Engineer: The target is ribonuclease VapC: MIAYVDSSVLLRKVLRQPGSLREWTAVGTGVASALAETECLRTLDRLRLRAGLSDQELARRRQTVFRLLESLEVVEVTAPVLARAAQPLPTELGTLDAIHLATALLWREHRGDDIVMATHDVSLARAARACGLTVVGASGA

The starting nanobody, numbered sequentially along its chain, is: QLQLVESGGGLVQAGGSMRLSCAASRNIDKAEYGWHRQAPGKQRELVAKIVLDQISYADSVKGRFTISRDNTKNTVYLQMNSLKVEDTAVYYCAAYDLIGELSYWGQGTQVTVSS

Analyst: All structures and binding outcomes here are computed predictions, with no experiment behind them.

Engineer: The first candidate puts tyrosine in place of both Glu32 and Glu101 of the binder, which form salt bridges with target Arg50 and Arg46, respectively. Would you expect that to loosen its hold?

Analyst: Yes, the predicted hold loosens, so the start remains the running best. No reliable binding arrangement emerges. Losing the charges opposite those arginines probably hurts, though the edits' effects can't be separated.

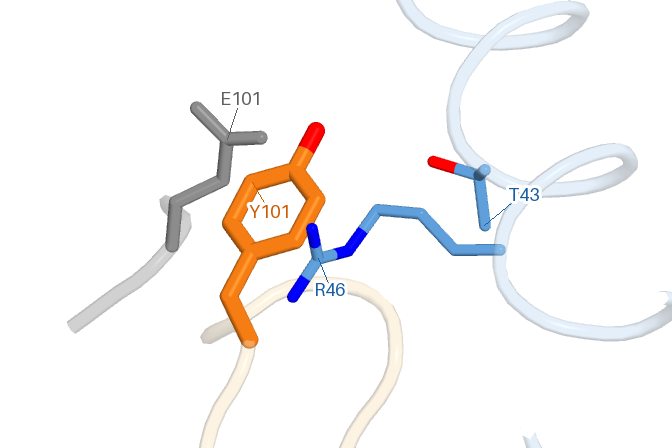
Tyrosine in place of binder Glu101 near target Thr43 and Arg46, with the old side chain gray, the new one orange and target residues blue. Dashes in these pictures mark polar contacts in a single prediction; the description keeps to bonds found in a majority of the models.

Engineer: Binder Gln54 rests against target Ala51, and binder Leu98 hydrogen-bonds through its backbone to target Arg46. Does threonine in place of Gln54, with valine in place of Leu98, sacrifice binding strength?

Analyst: Yes, predicted strength drops, and the binder's placement is uncertain. Both replacements are shorter and branch near the backbone, so either might fit less well.

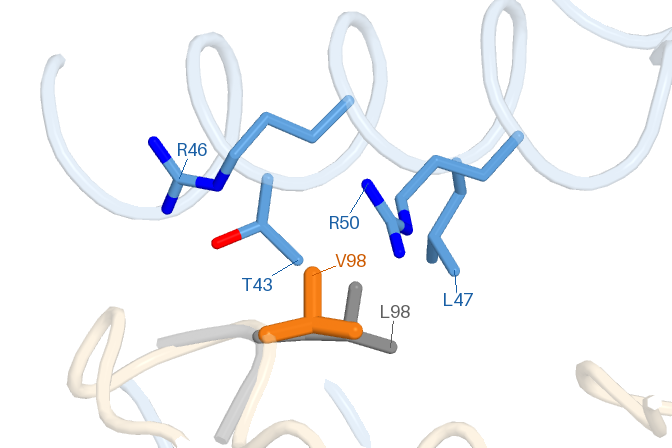
Valine in place of binder Leu98, near target Arg46 and Leu47.

Engineer: Binder Lys30 touches target Leu11, Leu15 and Gln17, hydrogen-bonds to that glutamine and sits near the target's positive Arg12. Is glutamine in place of Lys30, with tyrosine in place of the salt-bridging Glu32, an improvement?

Analyst: No, a predicted regression, with no dependable contacts to read. Both candidates with binder Tyr32 fare worse, suggesting that the bridge to target Arg50 matters, although neither isolates it.

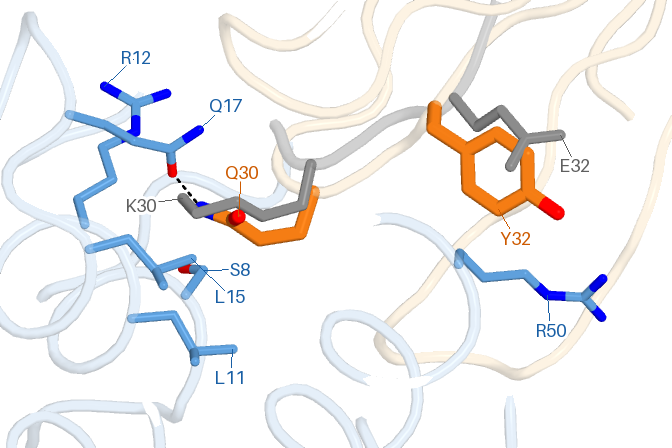
Glutamine in place of binder Lys30 and tyrosine in place of Glu32, with target Arg12, Gln17 and Arg50.

Engineer: Binder Leu52, in CDR2, lies against target Leu47. Is isoleucine in place of Leu52 likely to gain or lose affinity?

Analyst: Likely to lose it, and the modelled complex is unreliable. Size and hydrophobicity hardly change, so I infer that the position of the branch matters here.

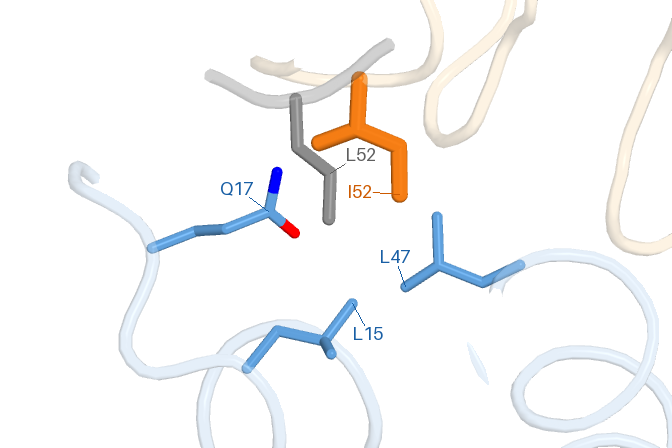
Isoleucine in place of binder Leu52, with target Leu15, Gln17 and Leu47.

Engineer: Binder Asp29 forms a salt bridge with target Arg12 and touches target His120, while binder Tyr96 leans on target Arg50. Is the interaction likely to be reinforced by serine in place of Asp29 and leucine in place of Tyr96?

Analyst: No, likely undermined. The binder finds no convincing position. The cost could come from losing the charge pair, the flat ring against the arginine, or both.

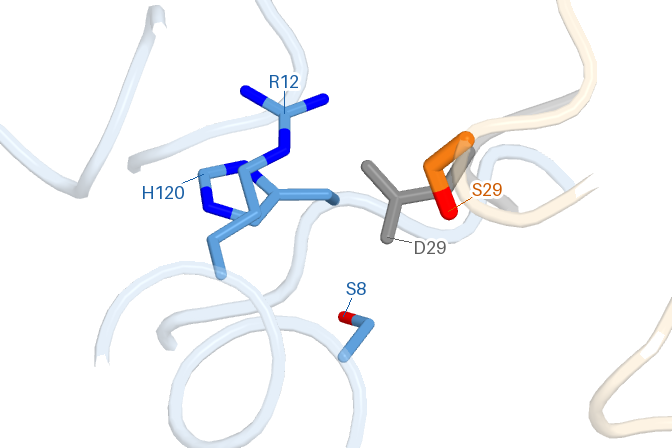
Serine in place of binder Asp29, overlaid on the earlier design's pose near target Arg12 and His120.

Engineer: At those same positions, what's the verdict on asparagine in place of Asp29 and valine in place of Tyr96?

Analyst: Unfavourable, with weaker predicted binding and unresolved geometry. Asparagine keeps aspartate's shape without its charge, and valine has no ring, so the same explanations remain possible.

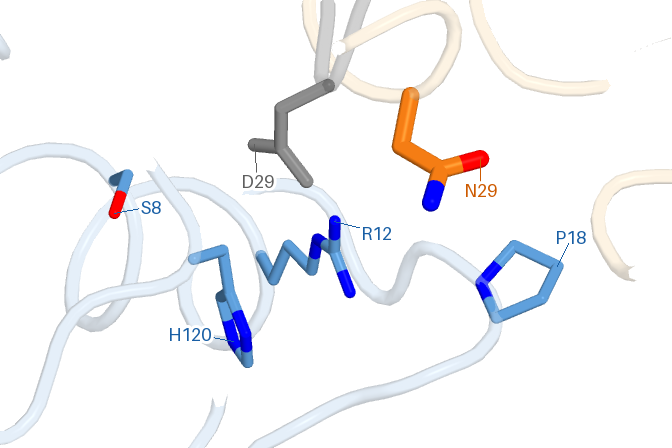
Asparagine in place of binder Asp29, near target Arg12 and His120.

Engineer: Binder Lys49 hydrogen-bonds to the backbone of target Arg50, and binder Ile99 contacts target Ser8 and Leu11. Would glutamine in place of Lys49 and valine in place of Ile99 loosen the hold?

Analyst: Yes, it is expected to loosen. The new contacts can't be trusted, but both side chains are shorter and either might fall short of its partner.

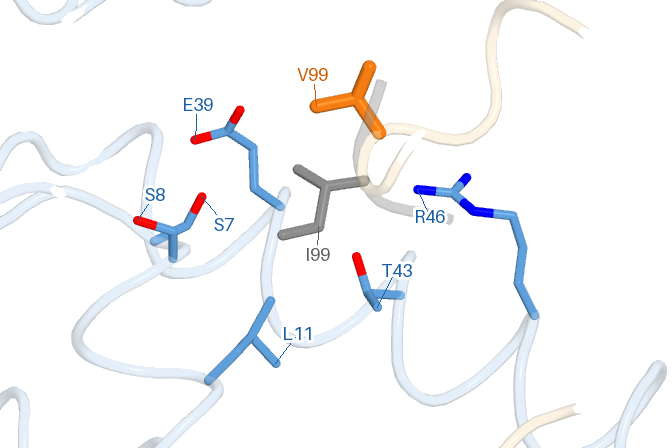
Valine in place of binder Ile99, overlaid on the earlier design's pose near target Ser8 and Leu11.

Engineer: Does tyrosine in place of binder Ile99 alone, at that contact with target Ser8 and Leu11, sacrifice strength?

Analyst: Yes, in this design predicted strength is sacrificed. There is no well-defined complex, so the contacts don't explain why.

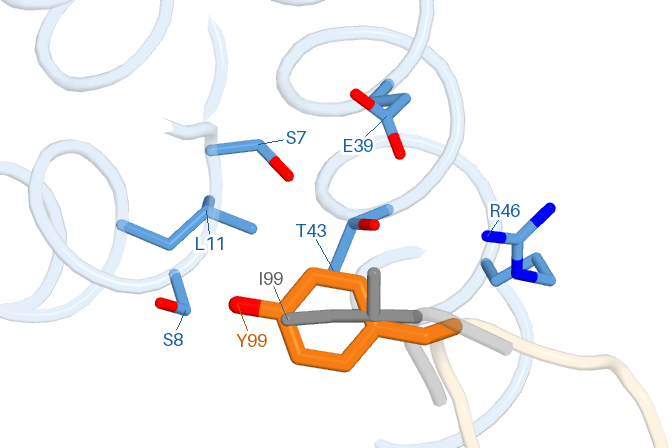
Tyrosine in place of binder Ile99, with target Ser8, Leu11 and Glu39.

Engineer: Binder Asn27 has no consistent target contact, while binder Tyr96 meets target Arg50. Does tryptophan in place of Asn27, with aspartate in place of Tyr96, improve binding?

Analyst: No, the prediction is a regression, and the start is still the running best. The binding mode is unclear. Every candidate lacking binder Tyr96 fares worse, hinting that its ring is useful, but each carries another edit.

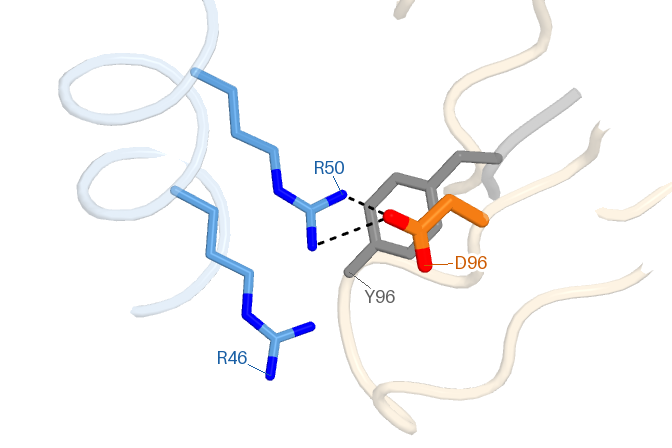
Aspartate in place of binder Tyr96, near target Arg46 and Arg50.

Engineer: Binder Lys30 lies by target Leu11, Arg12, Leu15 and Gln17, and binder Gln54 by target Ala51. Are glutamine in place of Lys30 and isoleucine in place of Gln54 likely to reinforce the interaction?

Analyst: Yes, it is likely reinforced, and both edits enter the running best. Binder Gln30 keeps the contact with target Leu11 and the hydrogen bond to target Gln17, which now also bonds to the backbone of binder Asp29. Binder Ile54 still touches target Ala51. The gain may come from removing repulsion near target Arg12, from giving that alanine a more hydrophobic partner, or both.

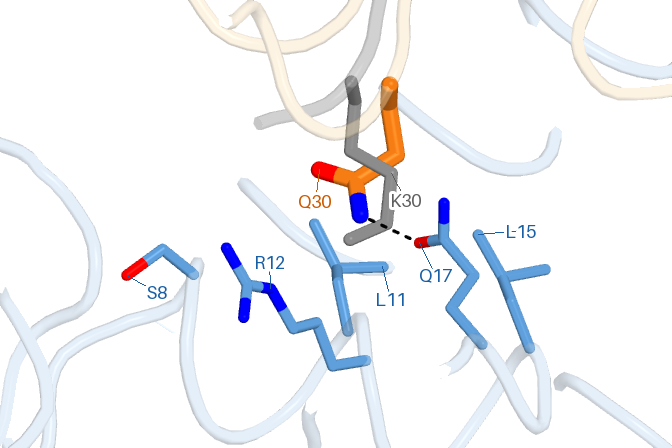
Glutamine in place of binder Lys30, with target Leu11, Arg12 and Gln17.

Engineer: Binder Gln30 and Ile99 both touch target Leu11, and the glutamine bonds to target Gln17. What's the verdict on phenylalanine in place of Gln30 and tyrosine in place of Ile99?

Analyst: Unfavourable, with far weaker predicted binding, so the running best stands. No trustworthy arrangement appears with these rings in this design, leaving the cause open.

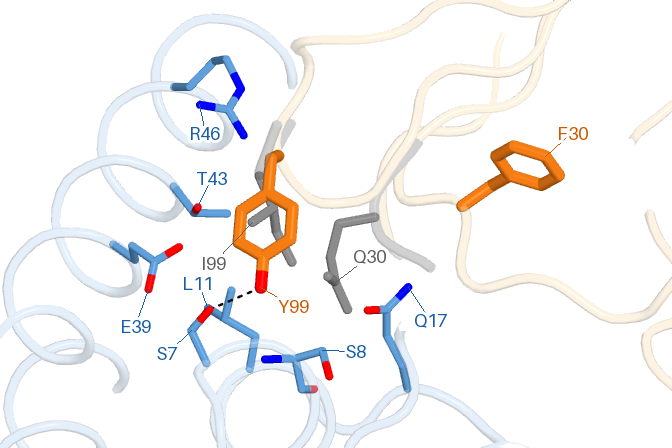
Tyrosine in place of binder Ile99 and phenylalanine in place of Gln30, with target Leu11, Gln17 and Glu39.

Engineer: Binder Gly100, in CDR3, makes no lasting contact with the target. Would you expect arginine in place of Gly100 to loosen the hold?

Analyst: No, the modelled hold tightens, making this the running best. Binder Arg100 forms salt bridges with target Asp97 and Asp121, while the backbone bond from binder Asp29 to target Gln17 disappears. The long, positive side chain probably helps by reaching an acidic patch that glycine leaves unused.

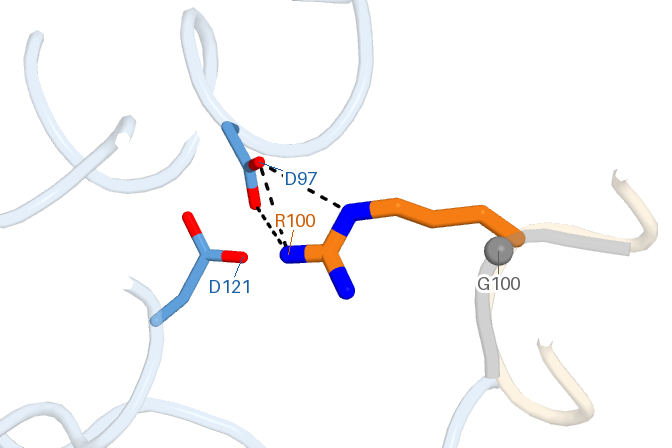
Arginine in place of binder Gly100, with target Asp97 and Asp121.

Engineer: Binder Leu98 now nestles against target Arg46 and Leu47, keeping its backbone bond to that arginine. Does lysine in place of Leu98 sacrifice strength?

Analyst: Yes, predicted strength falls sharply, and the edit is dropped. The binder can't be placed with confidence. Lysine plausibly repels the arginine and makes a poor partner for the target's leucine.

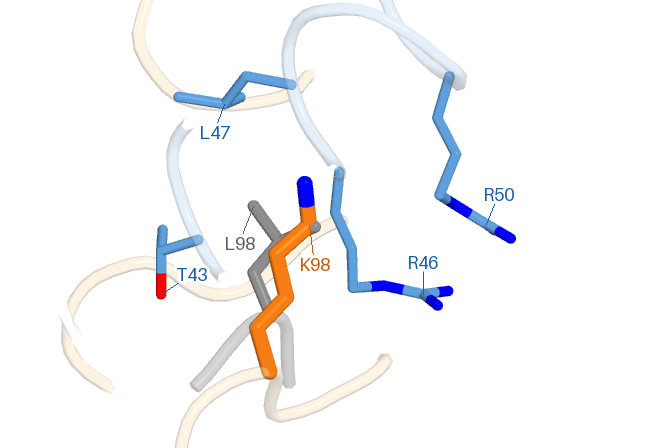
Lysine in place of binder Leu98, near target Arg46, Leu47 and Arg50.

Engineer: In the running best, binder Gln30 and Ile99 touch target Leu11. The former hydrogen-bonds to target Gln17, and the latter's backbone to target Arg46. With binder Arg100 present, is phenylalanine in place of Gln30 plus tyrosine in place of Ile99 an improvement?

Analyst: Yes, a large predicted improvement, and both edits join the running best. Binder Phe30 lies across target Leu11, Arg12, Leu15 and Gln17. Binder Tyr99 fits against target Ser7, Ser8, Leu11 and Glu39, and hydrogen-bonds to that glutamate. The rings seem to cover more surface, though neither can take sole credit. The same pair fares far worse without binder Arg100, so its salt bridges may hold CDR3 in a position that lets the rings fit.

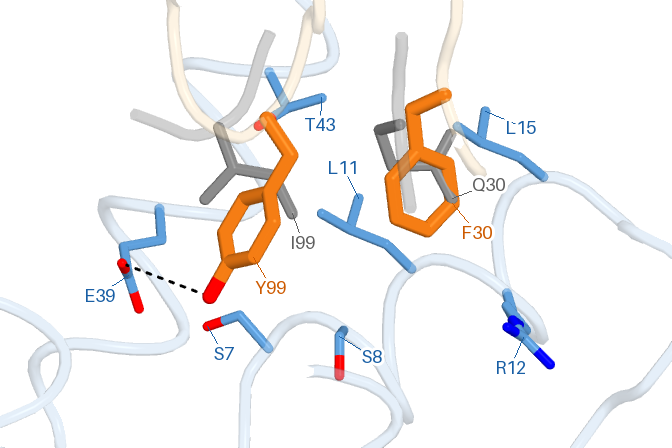
Tyrosine in place of binder Ile99 and phenylalanine in place of Gln30, with target Leu11, Arg12, Leu15 and Glu39.

Engineer: Binder Val51 touches target Ala51, and binder Tyr99 has the contacts you just described. Is isoleucine in place of Val51, with threonine in place of Tyr99, likely to gain or lose affinity?

Analyst: Likely to lose it, so neither edit is kept. Binder Ile51 adds a contact with target Arg50, but binder Thr99 reaches only target Thr43. Losing the ring's packing and hydrogen bond is the likelier cause, though the edits aren't tested apart.

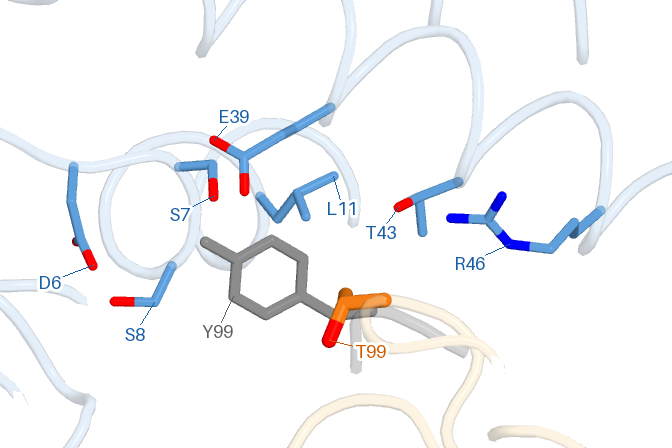
Threonine in place of binder Tyr99, with target Leu11, Glu39 and Thr43.

Engineer: Which design is best overall?

Analyst: The one carrying Phe30, Ile54, Tyr99 and Arg100. It ranks far above the start and has a confidently predicted interface: QLQLVESGGGLVQAGGSMRLSCAASRNIDFAEYGWHRQAPGKQRELVAKIVLDIISYADSVKGRFTISRDNTKNTVYLQMNSLKVEDTAVYYCAAYDLYRELSYWGQGTQVTVSS

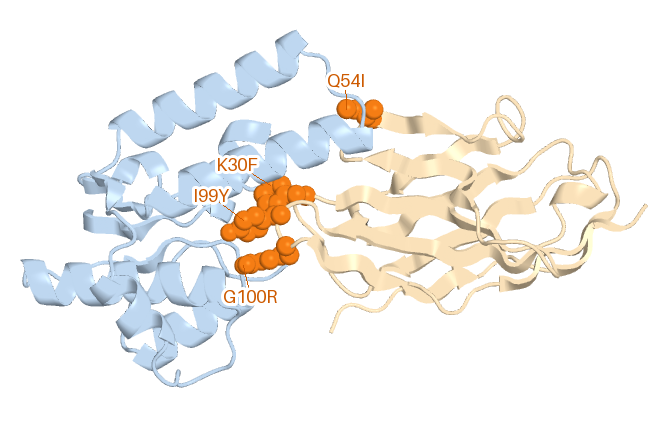
The final complex, with the target pale blue, the binder pale orange and side chains that differ from the start as orange spheres.

Engineer: What does this target want from a binder?

Analyst: The predictions favour complementary charges: binder Asp29, Glu32 and Glu101 opposite target Arg12, Arg50 and Arg46, respectively, and binder Arg100 opposite target Asp97 and Asp121. With that binder arginine present, they favour its Phe30 and Tyr99 together around target Leu11, with the tyrosine bonding to target Glu39.

They also favour hydrophobic partners for target Leu47 and Ala51: binder Leu52 and Leu98 for the first, Val51 and Ile54 for the second. Binder Tyr96 and Lys49 appear worth keeping at target Arg50, though, like the acidic residues, they change only alongside other edits.

The predictions argue against lysine at binder position 98, isoleucine at 52, removing the acidic side chains, and introducing the aromatic pair without Arg100.